The target is phenylacetic acid degradation protein PaaI, from Burkholderiales.

Target sequence: MTAAAGPAAGPPRPAGPSGVPAGFRPVDVGGPFVAANGPLYGAWRDDQLVLAMRVEARHCNPAAQCHGGMLATFADMVLPYTAMYDLGIARRFTPTVSLQTDFVAPVGRGSWLEGLGTVVRSTRTLLFVQGLLFVGAEVVARASGIYKWGDPVAPAGDDPRDPFGLRPAPR

Starting binder sequence: MDAEEIVDRILRFLRRFIGSSDRKLIKTALRRFIKFNKGKVSSKEILQYARRLLDILDFDDAAIRFNLRRRFH

The predicted pose of the binder on its target:
Amino acid sequence: MTAAAGPAAGPPRPAGPSGVPAGFRPVDVGGPFVAANGPLYGAWRDDQLVLAMRVEARHCNPAAQCHGGMLATFADMVLPYTAMYDLGIARRFTPTVSLQTDFVAPVGRGSWLEGLGTVVRSTRTLLFVQGLLFVGAEVVARASGIYKWGDPVAPAGDDPRDPFGLRPAPR
Amino acid sequence: MDAEEIVDRILRFLRRFIGSSDRKLIKTALRRFIKFNKGKVSSKEILQYARRLLDILDFDDAAIRFNLRRRFH
């Protein structure tokens, strides 16, 4: 446990540019990539998973705008996770076959970046997803991806279809 | 007409032109727009945002935008 990070499951703070908006909690996707380039946050909003990150200086180009490659990296995580939640299935590895990202507005340092996707098609071997990235109500990017269905990921927590623990408790 | 009713009418109109995955994205974005503005948006503002979404999603929007404008003027 890192002393500097504090508990990952602590309550989110009220909204603000530097804070974590209400309803968002850190999510643990695992592995060293997100450890280095995150943190990622998630919320269950309007019956959908929303993923988010705070755009910090380390994500930005010299003009203090989020690098397009970092936006594409974020989209590449957004699409398969939101798709698996939308499908109501347990988490699987989803190697990227194709990712296309169109950037339609700049994303400045300090932005709270949110993303979500919808399933275009799921076959036995392939997953087709499209999505949007937002800052507030503003769409800043569109993305589409094709992913290969890989092996199941070991469940985290009690519900394999909610590995981040974001859905409301059963009644 | 409340904002959610306007969204429903937009989505019903778009069903003839746009597939279900794209309509779900449009629905989600429209609801975010309304919620971000605390429901204090006019039908004109909702339609303007919808047209912007259609542009971003690269739909052939001339006929769609014309019919949306006339339906909710």

All structures and binding outcomes here come from computer prediction, and none is measured in the laboratory.

## Variant 1: Lys24 and Ala29

What happens with methionine in place of the binder's Lys24 and leucine in place of Ala29?

Result: The variant scores far below the starting design, our baseline. In the binder's second helix, Lys24 forms a salt bridge with target Asp86 and lies against Gln48 and Thr118, while Ala29 touches target Phe134. The variant cannot be placed reliably, so lost charge and added bulk are only possible explanations.

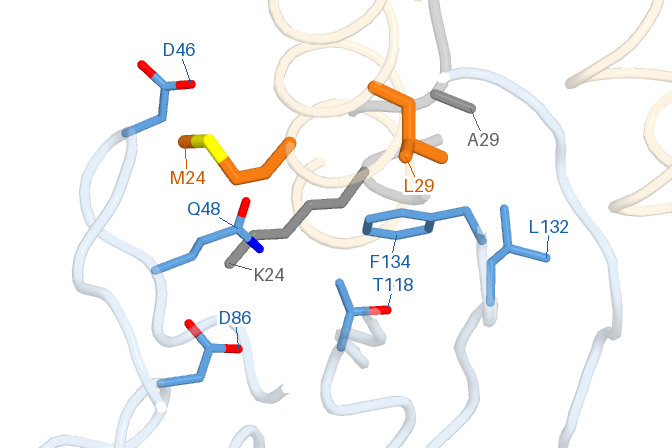
Positions 24 and 29 near target Asp86 and Phe134, with old side chains gray, new ones orange and target residues blue. Each close-up shows one of several predicted models, with close polar atoms joined by dashes; the description keeps to bonds found in a majority of the models.

## Variant 2: Asp22 and Leu53

How does the binder fare with asparagine in place of Asp22 and phenylalanine in place of Leu53?

Result: Predicted affinity is much lower. Asn22 keeps the hydrogen bond to target Gln130. In the third helix, Leu53 only grazes target Val139, whereas Phe53 presses against Val139 and Leu132. Binder Ile56 loses its packing with target Arg142, so the ring may disturb its neighbors.

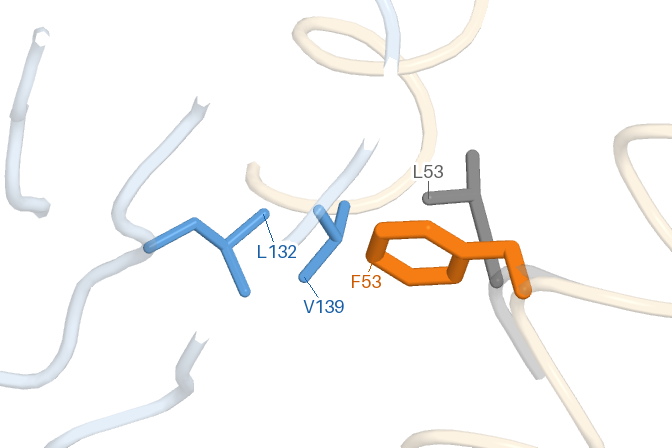
Phenylalanine in place of Leu53, beside target Leu132 and Val139.

## Variant 3: Leu25 and Arg52

What about threonine in place of Leu25 and asparagine in place of Arg52?

Result: The pair is predicted to be tolerated, with no gain. Leu25 covers target Thr118, Gln130, Gly131 and Leu132. Threonine keeps the Leu132 contact and hydrogen-bonds to Thr118 and Gln130, while binder Ser21 rearranges its bonds. The new bonds may offset the losses, including Arg52's salt bridge to target Glu138.

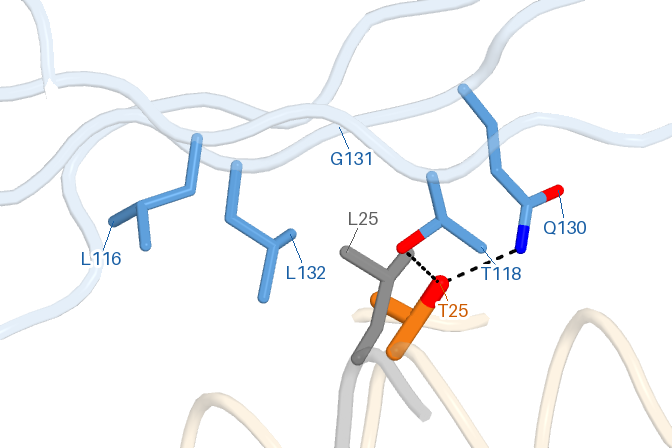
Threonine in place of Leu25, among target Thr118, Gln130 and Leu132.

## Variant 4: Arg32 and Phe36

What follows from isoleucine in place of Arg32 and methionine in place of Phe36?

Result: These substitutions are expected to hurt badly. Arg32 forms a salt bridge with target Glu114, bonds to the Gly136 backbone and rests on Phe134. Isoleucine keeps only the last contact. Since Met36 preserves the packing on target Gly136 and Ala137, losing arginine's polar contacts is the likelier cause.

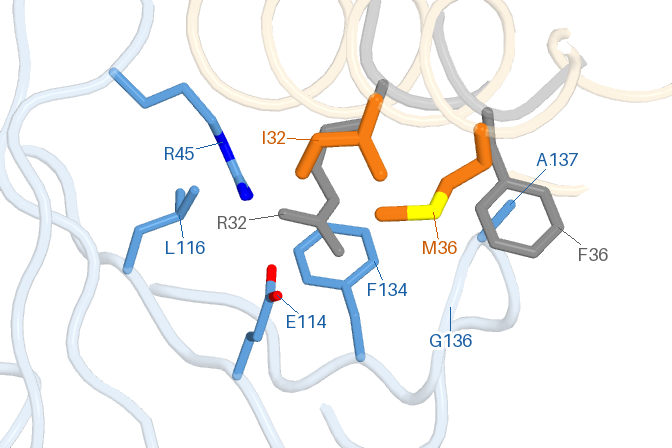
Isoleucine in place of Arg32 and methionine in place of Phe36, near target Glu114, Phe134 and Gly136.

## Variant 5: Lys24 and Phe36

Suppose we put alanine in place of Lys24 and asparagine in place of Phe36?

Result: The variant scores below the baseline. Alanine cannot pair with target Asp86 and hardly reaches Thr118. Asn36 trades packing on the target's Gly136–Ala137 loop for a hydrogen bond to Arg45, and binder Ser21 loses several hydrogen bonds. Either substitution could be responsible.

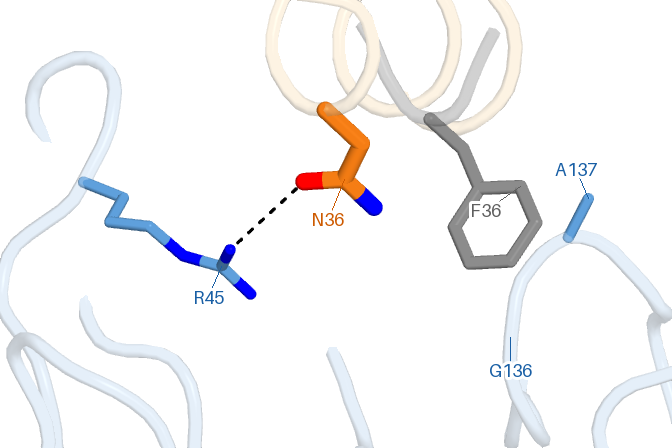
Asparagine in place of Phe36, with target Arg45, Gly136 and Ala137.

## Variant 6: Ile56 and Leu57

How does the third helix respond to valine in place of both Ile56 and Leu57?

Result: Predicted affinity is lower. Both positions keep their backbone hydrogen bonds to target Arg142, but Val56 packs only against Val139, where isoleucine also reaches Arg142. Shorter side chains may cover these target strands less well, and valine is also less suited to a helix than leucine.

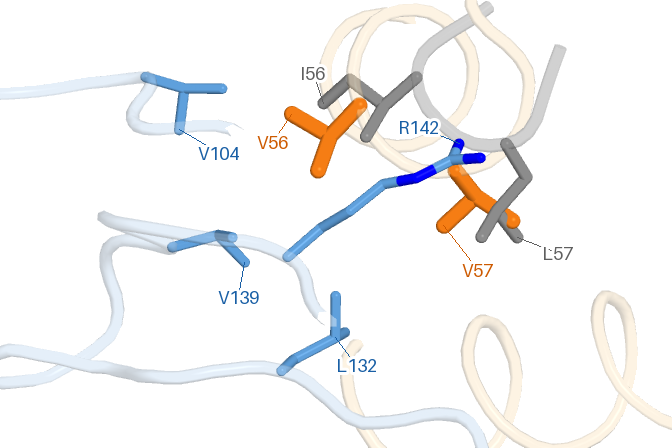
Valine in place of Ile56 and Leu57, near target Val139 and Arg142.

## Variant 7: Phe33 and Arg52

What do tryptophan in place of Phe33 and leucine in place of Arg52 bring?

Result: The combination is predicted to be harmful. Trp33 sits against target Ala137, which phenylalanine only brushes, and Leu52 gives up the salt bridge to target Glu138. Variant 3 loses that bridge without an overall penalty, so tryptophan's bulk or an exposed leucine may matter here.

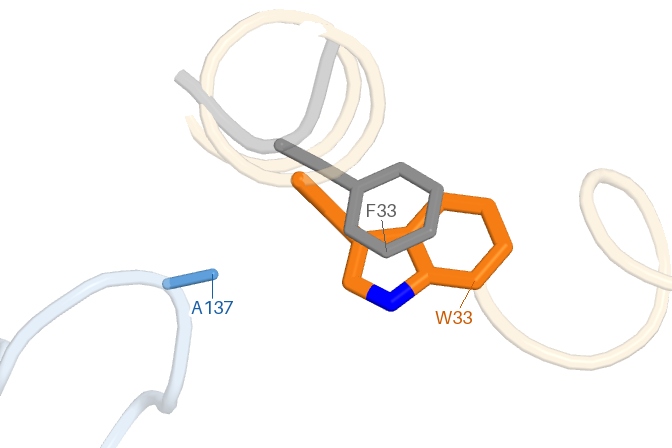
Tryptophan in place of Phe33, beside target Ala137.

## Variant 8: Lys24 and Ala29

And if we try tyrosine in place of Lys24, with leucine in place of Ala29?

Result: A large drop in affinity is predicted. As in variant 1, no trustworthy binding arrangement emerges. Both variants remove the charge facing target Asp86 and enlarge the residue facing Phe134, so the two effects cannot be separated.

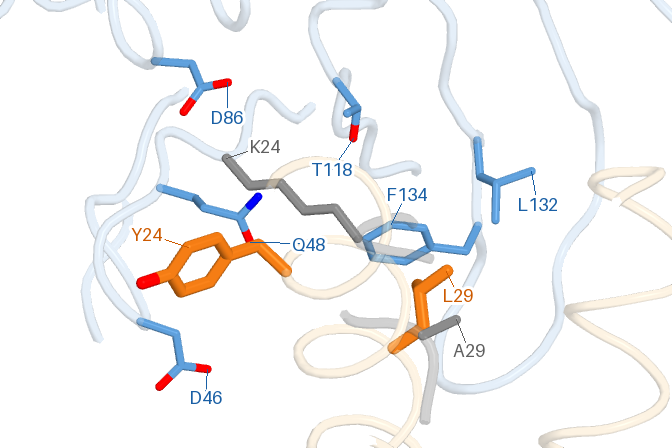
Tyrosine in place of Lys24 and leucine in place of Ala29, with target Asp86 and Phe134.

## Variant 9: Asp22 and Phe59

What is the effect of threonine in place of Asp22 and valine in place of Phe59?

Result: The pair is predicted to be advantageous and becomes the baseline. Threonine keeps aspartate's hydrogen bond to target Gln130 without the charge. Position 59, in a binder loop, makes no lasting target contact before or after. The contacts do not explain the gain.

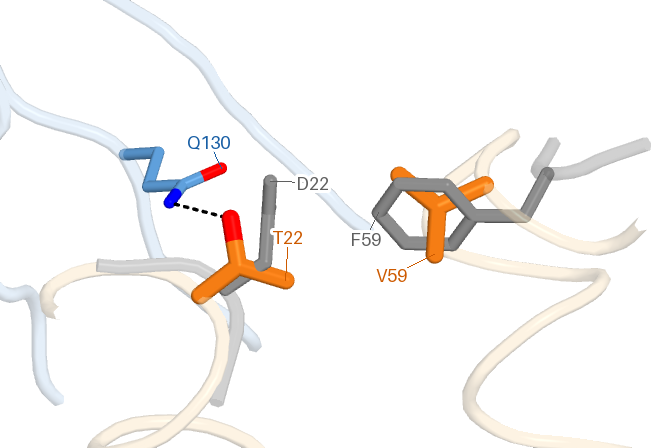
Threonine in place of Asp22 and valine in place of Phe59, with target Gln130.

## Variant 10: Ala29 and Leu57

Where do tyrosine in place of Ala29 and methionine in place of Leu57 lead?

Result: The variant scores far below the new baseline. Tyr29 reaches beyond target Phe134 to pack against Leu116 and Leu132 and bond to their backbones. However, binder Leu25 comes off target Gly131 and Leu132, and Met57 loses leucine's Leu132 packing and Arg142 backbone bond. The large ring plausibly wedges the surfaces apart.

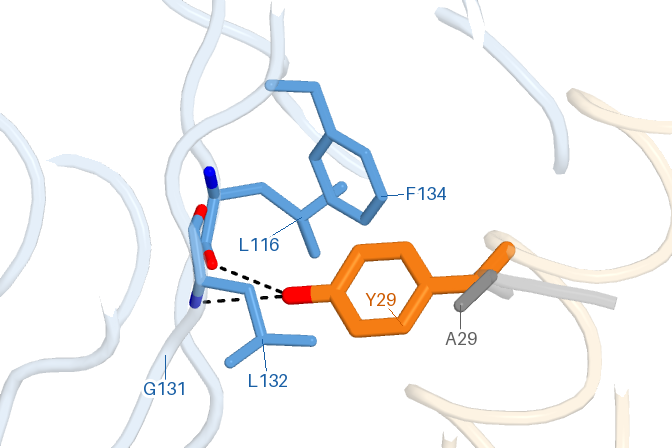
Tyrosine in place of Ala29, among target Leu116, Leu132 and Phe134.

## Variant 11: Lys35 and Ala62

What changes with arginine in place of Lys35 and valine in place of Ala62?

Result: Predicted affinity is about the same, and the baseline stays. Lys35 has no stable target partner. Arginine forms a salt bridge with target Asp46 but also lies against the positive Arg45, so attraction and repulsion may cancel. Position 62, in the fourth helix, still makes no persistent contact.

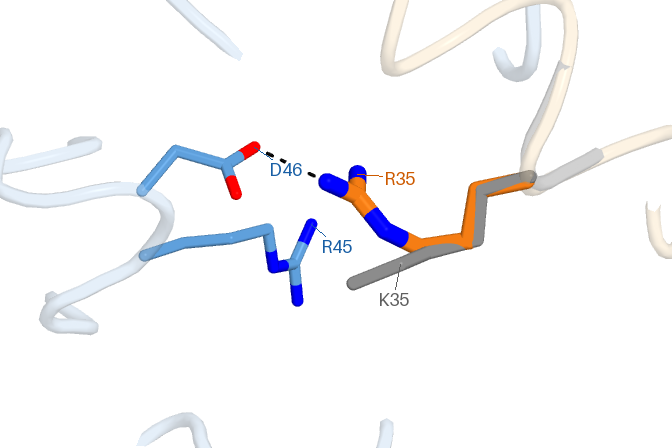
Arginine in place of Lys35, near target Arg45 and Asp46.

## Variant 12: Lys24 and Leu25

How does asparagine in place of both Lys24 and Leu25 fare?

Result: This is predicted to be severely damaging. Asn24 touches target Thr118 but loses Gln48 and the Asp86 salt bridge. Asn25 bonds to Thr118 and keeps Leu132, but no longer covers Gln130 or Gly131. Variant 3 tolerates a polar residue at 25, which points tentatively to the missing lysine.

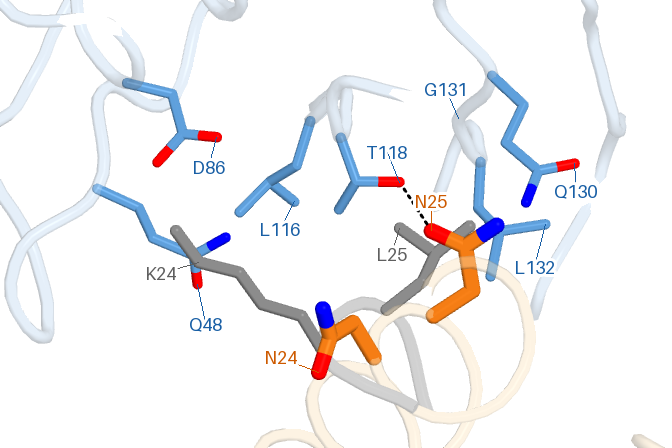
Asparagine in place of Lys24 and Leu25, near target Asp86, Thr118 and Leu132.

## Variant 13: Phe33 and Asp58

What comes of leucine in place of Phe33 and arginine in place of Asp58?

Result: The substitutions are expected to help, and both enter the baseline. Leu33, like phenylalanine, just skims target Ala137. In the loop after the third helix, Asp58 makes only faint contact with target Arg142, whereas Arg58 forms a salt bridge with Asp102. That bridge may outweigh the repulsion from Arg142 and the loss of its bonds to the backbone of binder Ile56 and Leu57, though Leu33 could also contribute.

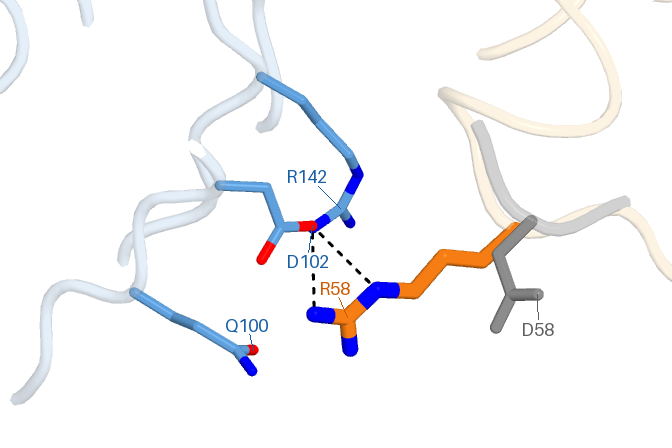
Arginine in place of Asp58, with target Asp102 and Arg142.

## Variant 14: Asp2 and Lys35

What do we get from asparagine in place of Asp2 and arginine in place of Lys35?

Result: The variant scores level with the baseline, which is kept. Position 2, near the binder's amino terminus, has no regular target contact either way. Arg35 now lies against target Arg45 without bridging to Asp46, apparently at little cost.

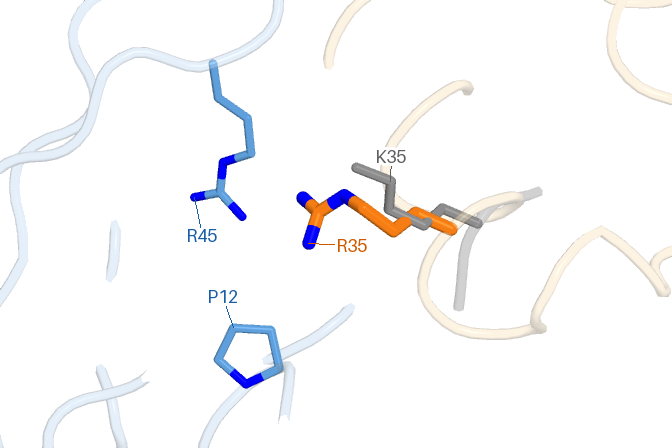
Arginine in place of Lys35, with target Pro12 and Arg45.

## Variant 15: Glu4 and Lys35

What about tryptophan in place of Glu4, with arginine in place of Lys35?

Result: The pair is predicted to be harmless but no improvement. Neither residue at position 4, in the first helix, engages the target steadily. Arg35 bridges to target Asp46, yet similar outcomes with and without that bridge suggest it adds little.

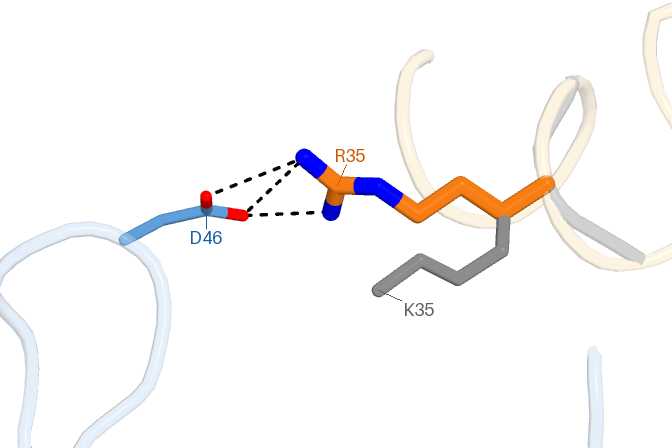
Arginine in place of Lys35, beside target Asp46.

## What the predictions favor

The best design is variant 13, which carries Thr22, Leu33, Arg58 and Val59. It scores far above the start and has a confidently modelled interface.

Final binder sequence: MDAEEIVDRILRFLRRFIGSSTRKLIKTALRRLIKFNKGKVSSKEILQYARRLLDILRVDDAAIRFNLRRRFH

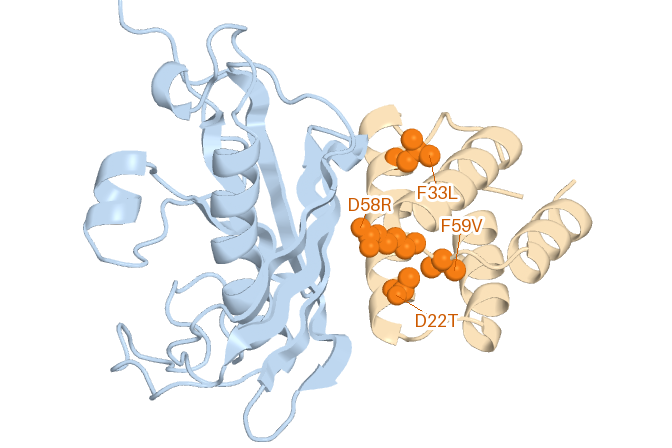
The final complex, with the target pale blue, the binder pale orange and substituted side chains as orange spheres.

Because substitutions come in pairs, each preference is an inference. The binder's second helix carries most of the interface. The predictions favor long, positive side chains at 24 and 32, facing target Asp86 and Glu114, and a small residue at 29, against Phe134. Ser21 and Thr22 supply hydrogen bonds around target Thr118 and Gln130, as Thr28 does to Gln48. Leu25 covers the strand surface, with threonine tolerated, and Phe36 rests on the target's Gly136–Ala137 loop.

Further along the binder, the predictions favor full-length aliphatic side chains at 56 and 57, over target Val139 and Leu132, and a positive residue at 58 to reach Asp102. They disfavor removing the charge at 24 or 32, shortening 56 and 57 together, and adding bulk at 29, 33 or 53, even when that bulk makes new contacts.